# Designing a minibinder for a Rieske domain-containing protein

The target is a Rieske domain-containing protein from Alphaproteobacteria.

Target sequence: MTGTAFRALAKASQFSEGAMIAVAGGHGADVLLARVEGEWFAVSNLCSHLRAELHRGTLSGHRLACPLHGGAFDIRNGAPIAGPVCRPIETYPVRLRGDAVEVAVPEQAAQQPGFEW

Starting binder sequence: DEYFYPKKVKVKLNDGSYVELNIYVRRLEGDRYEVEVYLPSGIVYKIVLRSPGGIEEVVRQAINIVKALQ

Predicted complex (target, then binder):
Amino acid sequence: MTGTAFRALAKASQFSEGAMIAVAGGHGADVLLARVEGEWFAVSNLCSHLRAELHRGTLSGHRLACPLHGGAFDIRNGAPIAGPVCRPIETYPVRLRGDAVEVAVPEQAAQQPGFEW
Amino acid sequence: DEYFYPKKVKVKLNDGSYVELNIYVRRLEGDRYEVEVYLPSGIVYKIVLRSPGGIEEVVRQAINIVKALQ
Repeated sequence: MTGTAFRALAKASQFSEGAMIAVAGGHGADVLLARVEGEWFAVSNLCSHLRAELHRGTLSGHRLACPLHGGAFDIRNGAPIAGPVCRPIETYPVRLRGDAVEVAVPEQAAQQPGFEW
Repeated sequence: DEYFYPKKVKVKLNDGSYVELNIYVRRLEGDRYEVEVYLPSGIVYKIVLRSPGGIEEVVRQAINIVKALQ
């Protein structure tokens, strides 16, 4: 089962509007999941500028501000909208399955212990 | 830079098994907290919560969130 697989990263009933959760390790990408205006969005948790962790920043509407500099992104599409950043951040498909908020995160075969060289 | 709350917590999952979590807490701006929850598998959940009840409340919430995801 290689390729992209959906993983449950949150239970919708446990989070209010504006909540953020990031998941790292295990399966590759460091993923930020956020709830905005009743919808869920998933993006890379690493800012395209200095790889600051975006979950530590601020979310105002769809504007996600990097904690390190004045850079900001539109969480709906990953596009830079303010500051020194000029490259978008990665976005990921999100779906709701009952209460589970699932994200399609690319898997990497090289991440298992004792697996690769 | 803010508060560290290094704590090992052994929690019982719904299937009766136990998992040991390593928990770190950091205060962000205002009443926001970051709770990092490390699993033995190497997976890390980084949860940002607002908590008027302080560190113990935010840790309890974060543990419950991670337990629900198994």

All structures and binding effects here are computed predictions, not experimental findings.

## Round 1

Are L to F at position 28, E to D at 36, K to R at 46 and V to R at 48 likely to strengthen the binder's hold? No, they probably weaken it greatly, so the starting design stays.

On the binder's fourth strand, K46 and V48 originally pair with the backbone of target A22 and M20, and K46 forms salt bridges with target D30 and E53. The variant cannot be placed reliably. Bulky arginines may disturb that pairing, though no mutation is isolated.

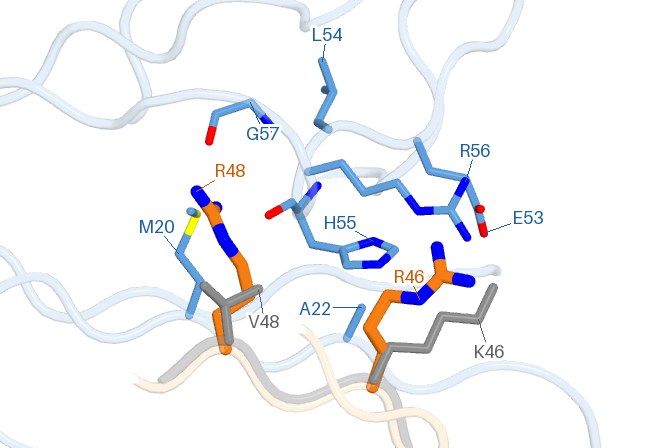
K to R at position 46 and V to R at 48, overlaid on the earlier pose near target M20, A22 and H55, with old side chains gray, new ones orange and target residues blue. Each close-up shows one of several predicted models, with close polar atoms joined by dashes; only those that persist from model to model count as bonds in the text.

## Round 2

Do L to Y at position 28, E to T at 34 and V to L at 44 improve complementarity? No, predicted binding is about the same, and they are not kept.

Binder Y28, on the second strand, hydrogen-bonds to the backbone of target R56, and L44 rests against target A24. But T34, on the third, gives up glutamate's hydrogen bond to target H55 and salt bridge to R56, and hydrogen bonds disappear elsewhere. Gains and losses may cancel.

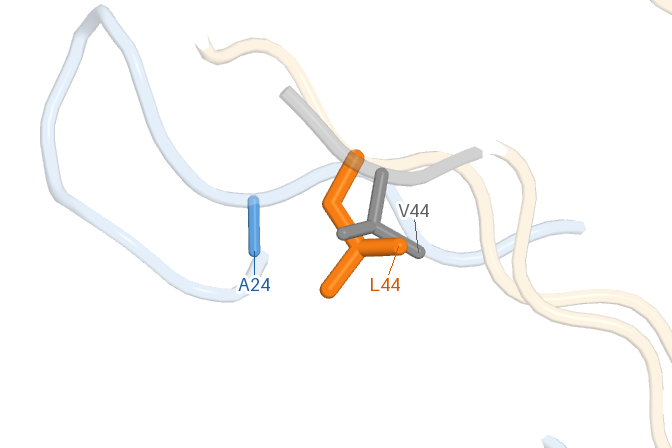
V to L at position 44, beside target A24.

## Round 3

Could V to I at position 44, Y to M at 45, I to V at 47 and L to I at 69 weaken the interaction? Yes, likely by a lot.

Beforehand, binder Y45 and I47 cover target V23 and I21, while L69, on the helix, meets target L9 and A10. Afterwards, no dependable binding mode emerges. The replacements are all hydrophobic, which suggests that shape matters too.

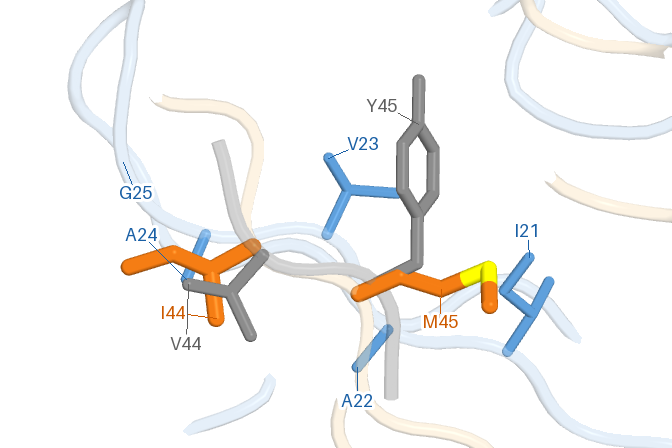
V to I at position 44 and Y to M at 45, overlaid on the earlier pose near target I21, V23 and A24.

## Round 4

Judge R to H at position 32, E to D at 36 and K to L at 46: does binding drop? Yes, it is predicted to drop.

Binder L46 retains the backbone pairing and packing but has no charge to offer target D30 and E53. The shorter D36 loses the salt bridge to target R56, and H32 loses the hydrogen bond to target G57. These missing polar contacts plausibly explain the decline.

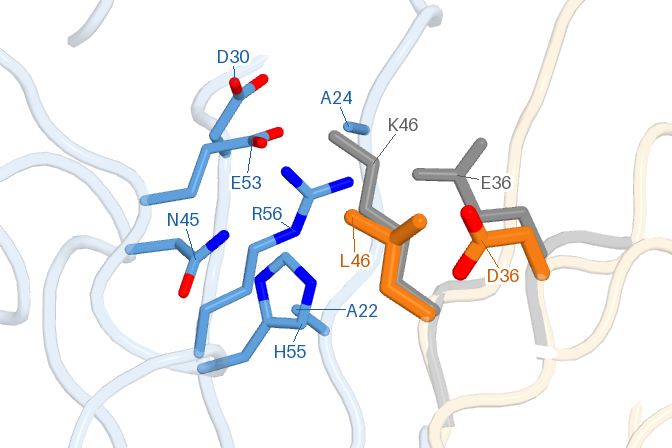
K to L at position 46 and E to D at 36, near target D30, E53 and R56.

## Round 5

Are L to R at position 28, K to F at 46 and I to R at 65 likely to strengthen binding? No, they probably weaken it severely.

The variant's placement is uncertain. Phenylalanine cannot replace the salt bridges of binder K46, R28 may repel target R56, and R65 puts charge where isoleucine lay against target Q14 and F15.

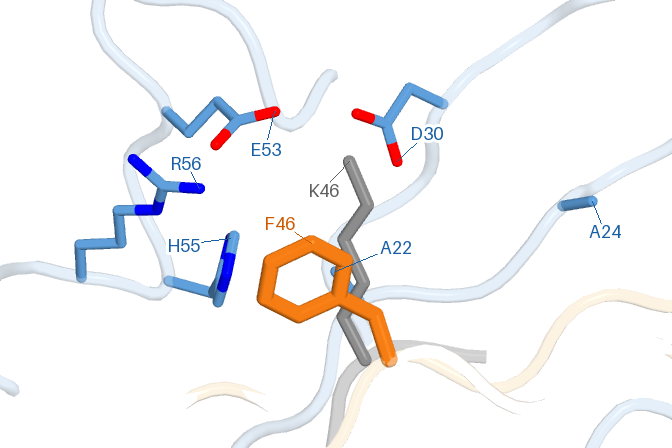
K to F at position 46, near target D30, E53 and H55.

## Round 6

Do I to Y at position 43, V to T at 44, N to D at 64 and A to L at 68 improve the fit? No, modelled binding worsens.

Binder Y43, on the fourth strand, settles against target loop residues G25 and G26. On the helix, L68 reaches target Q14, but D64 loses the hydrogen bond to Q14, and binder I65 leaves target Q14 and F15. The helix may sit less well.

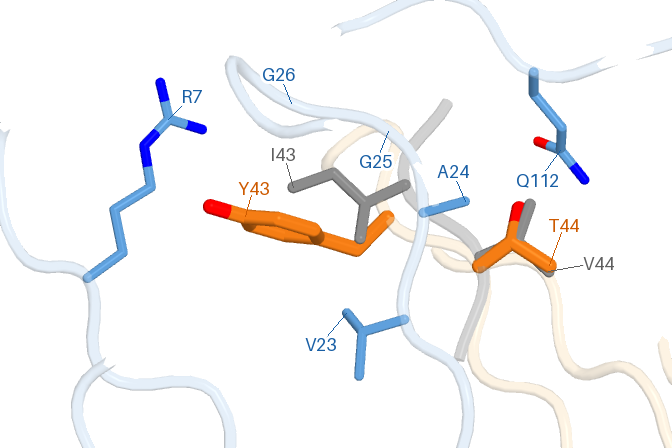
I to Y at position 43 and V to T at 44, near target A24, G25 and G26.

## Round 7

Could K to E at position 7, E to D at 34 and I to V at 55 weaken the interaction? Unlikely; they should strengthen it, and all three enter the best design so far.

Binder D34 keeps the hydrogen bond to target H55 and salt bridge to R56 with a shorter side chain, despite lying near the target's acidic E53. E7, on the first strand, and V55, on the helix, make no lasting target contact. A less flexible acid may help, but contacts elsewhere are both gained and lost, leaving the cause open.

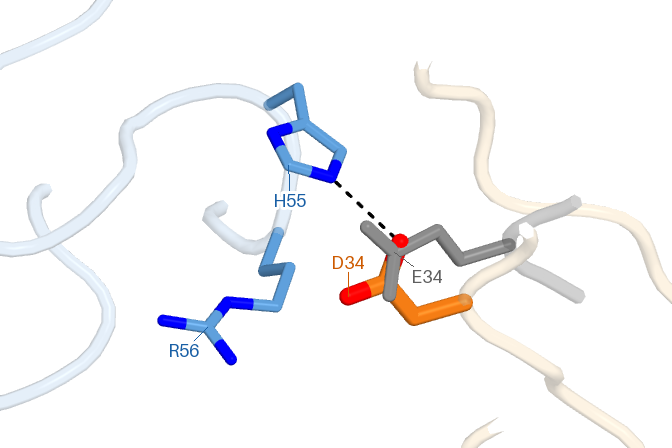
E to D at position 34, beside target H55 and R56.

## Round 8

Consider V to Q at position 44, K to H at 46, V to F at 48 and A to I at 68: does binding drop? Yes, sharply, in the prediction.

No trustworthy complex forms in the model. Histidine, mostly uncharged, is a poor substitute for binder K46 beside the target's acids, and phenylalanine may crowd the spot where V48 meets target H55 and R56.

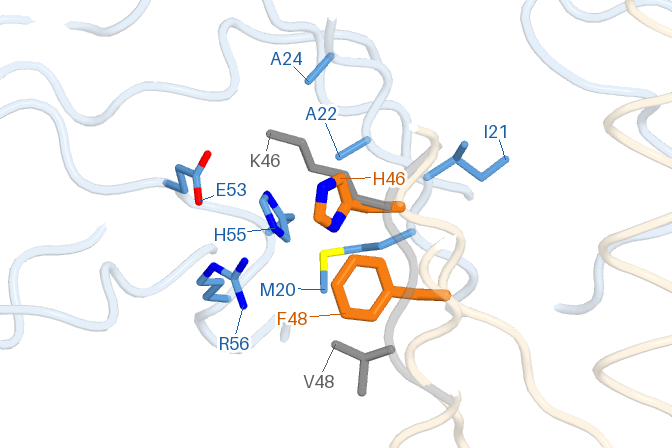
K to H at position 46 and V to F at 48, near target E53, H55 and R56.

## Round 9

Are R to Q at position 26, I to T at 43, K to S at 46 and L to F at 69 likely to strengthen binding? No, they probably weaken it greatly.

Binder Q26, on the second strand, replaces a like charge near target R56 with a hydrogen bond. However, S46 loses the salt bridges to target D30 and E53, and F69 loses contact with target K11. Preserving the backbone pairing at position 46 is apparently not enough.

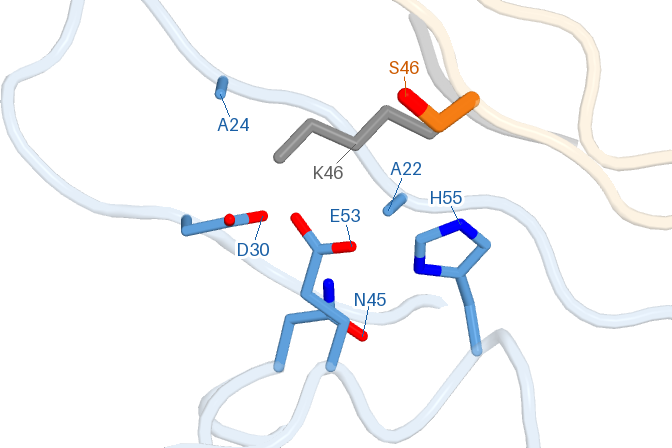
K to S at position 46, near target A22, D30 and E53.

## Round 10

Do G to Q at position 42, I to H at 43, K to H at 46 and A to W at 68 improve complementarity? No, predicted binding is far worse.

The binder finds no convincing position. Its K46 charge is gone again, and tryptophan may be too large where A68 sat against target Q14. Binder positions 42 and 43 previously only grazed the target.

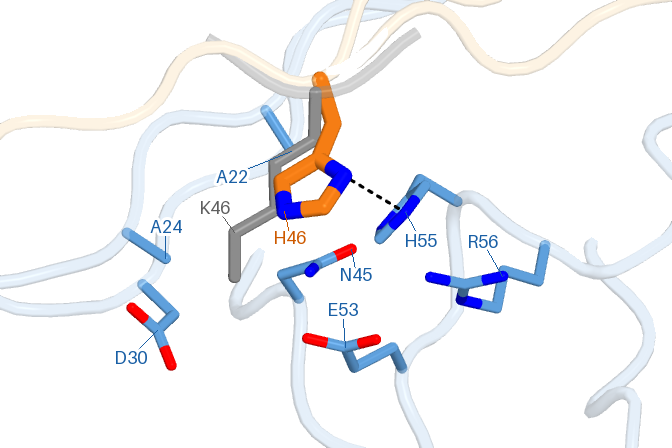
K to H at position 46, near target D30, E53 and H55.

## Round 11

Could N to S at position 22, D to R at 31, I to T at 43 and I to W at 47 weaken the interaction? Yes, they likely do.

Binder I47 lay against target F15, whereas W47 meets target I21, so the large ring may fit this hydrophobic patch less well. T43 remains marginal, and binder positions 22 and 31, in a strand and a loop, stay off the interface.

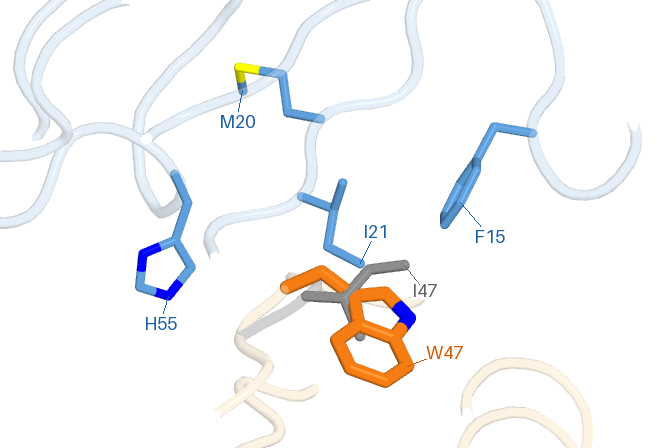
I to W at position 47, near target F15 and I21.

## Round 12

Judge Y to E at position 18, I to E at 43 and N to E at 64: does binding drop? Yes, computed binding falls.

Binder E43 gains a salt bridge to target R7, while positions 18 and 64 have no stable target contact before or after. The contacts do not explain the loss, and a new salt bridge evidently guarantees nothing.

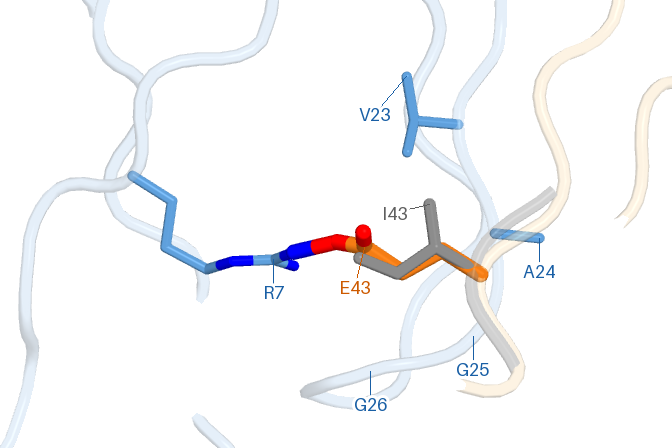
I to E at position 43, near target R7.

## Round 13

Are D to Q at position 1, E to K at 7, N to A at 22 and I to T at 43 likely to strengthen binding? No, they probably weaken it.

Of these binder positions, only 43 brushes the target, along V23 to G26, much as before. Restoring binder K7 may undo part of round 7's gain, but the contacts offer no clear reason.

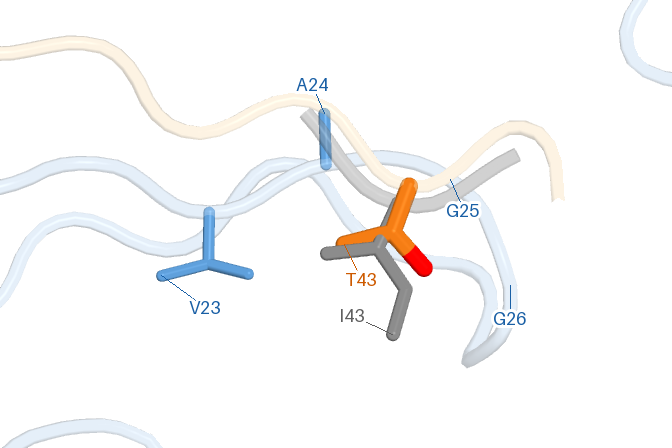
I to T at position 43, beside target V23 to G26.

## Round 14

Do D to H at position 1, R to E at 26, Y to R at 38 and A to G at 68 improve complementarity? Yes, predicted binding improves, and all four are carried forward.

Binder R26 held a positive charge near target R56, and E26 turns that repulsion into a salt bridge. This is a plausible cause, though not isolated. G68 keeps the backbone hydrogen bond to target K11 while giving up packing against Q14. Binder H1 only skims target R56, and R38 makes no steady contact.

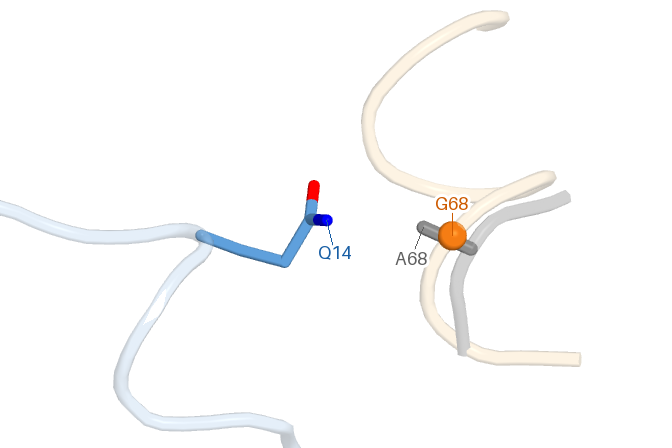
A to G at position 68, beside target Q14.

## Round 15

Could K to R at position 10, D to R at 31 and I to T at 43 weaken the interaction? Unlikely; it should stay similar, and the best design so far is unchanged.

Binder positions 10 and 31 remain off the interface, and 43 stays at its fringe. This hints that round 11's loss came from position 22 or 47, although the background design differs.

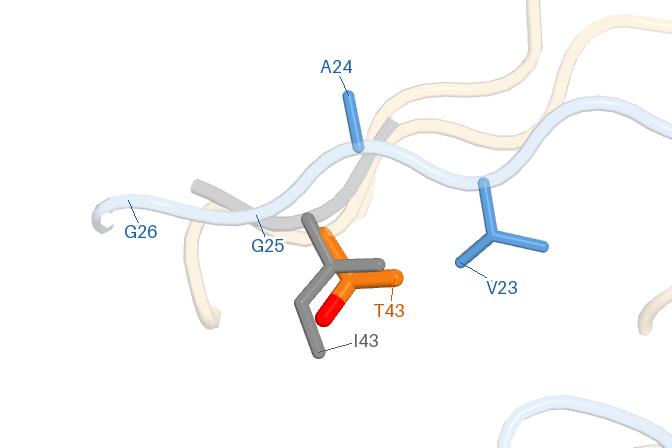
I to T at position 43, near target V23, A24 and G25.

## Round 16

Consider D to H at position 34, Y to E at 45, G to E at 68 and Q to A at 70: does binding drop? Yes, it is expected to drop steeply.

The variant cannot be positioned with confidence. Binder H34 removes the acid that paired with target R56, and E45 puts charge where tyrosine covered the target's hydrophobic I21 and V23. Either could be costly, as could the mutations near target K11.

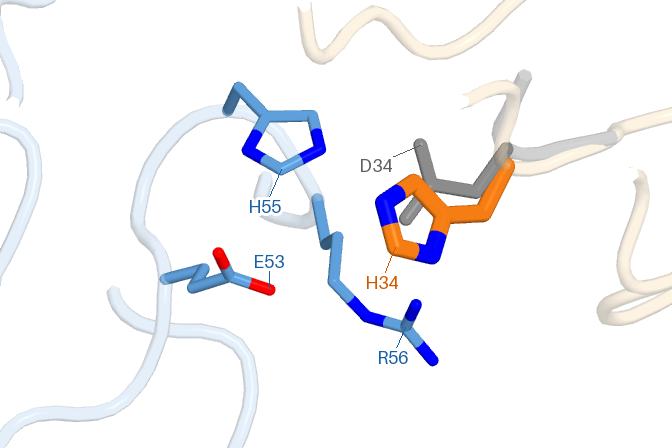
D to H at position 34, overlaid on the earlier pose near target E53, H55 and R56.

## Round 17

Are E to D at position 26, Y to W at 45, I to V at 65 and L to M at 69 likely to strengthen binding? No, they probably weaken it.

Binder D26, W45 and V65 keep their predecessors' partners, while M69 trades target K11 for F15 and I21. The contacts show no obvious defect, so subtler differences in fit may be responsible.

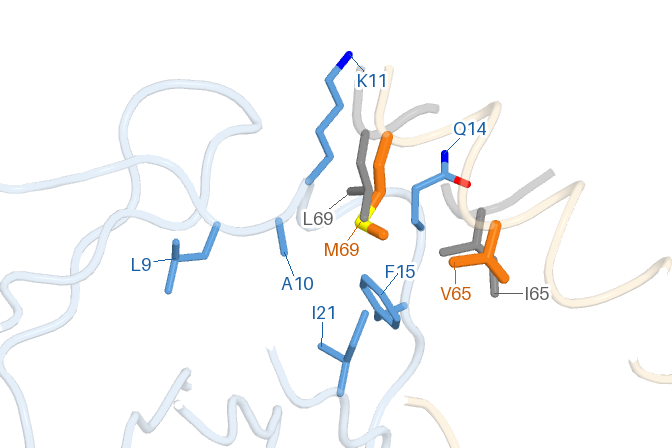
L to M at position 69 and I to V at 65, near target A10, K11, F15 and I21.

## What the target wants

The best design overall comes from round 14. It combines the mutations of rounds 7 and 14 and is predicted to bind far better than the start, with a confidently modelled interface.

Final sequence: HEYFYPEKVKVKLNDGSYVELNIYVERLEGDRYDVEVRLPSGIVYKIVLRSPGGVEEVVRQAINIVKGLQ

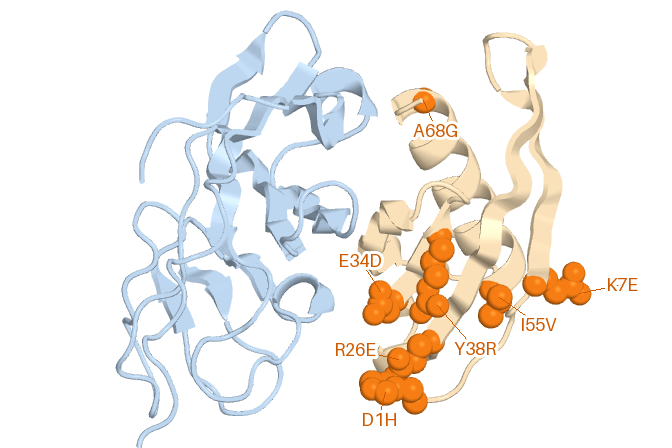
The final complex, with the target pale blue, the binder pale orange and side chains that differ from the start as orange spheres.

The predictions favor a binder strand whose positions 44 and 46 pair with the backbone of target A24 and A22. Lysine at 46 also reaches target D30 and E53. Every variant replacing it fares worse, though it never changes alone.

Around target H55 and R56, the favored binder residues are acidic E26 and D34, with a compact V48 against H55. Binder Y45 covers target I21 and V23. On the helix, hydrophobic I65 meets target F15, L69 meets target A10, K11 and Q14, and a small residue at 68 makes a backbone hydrogen bond to K11.

Since mutations always come in groups, the warnings are inferences: the predictions argue against replacing binder K46, adding bulk at 47, 48 or 68, and putting charge at 45 or 65.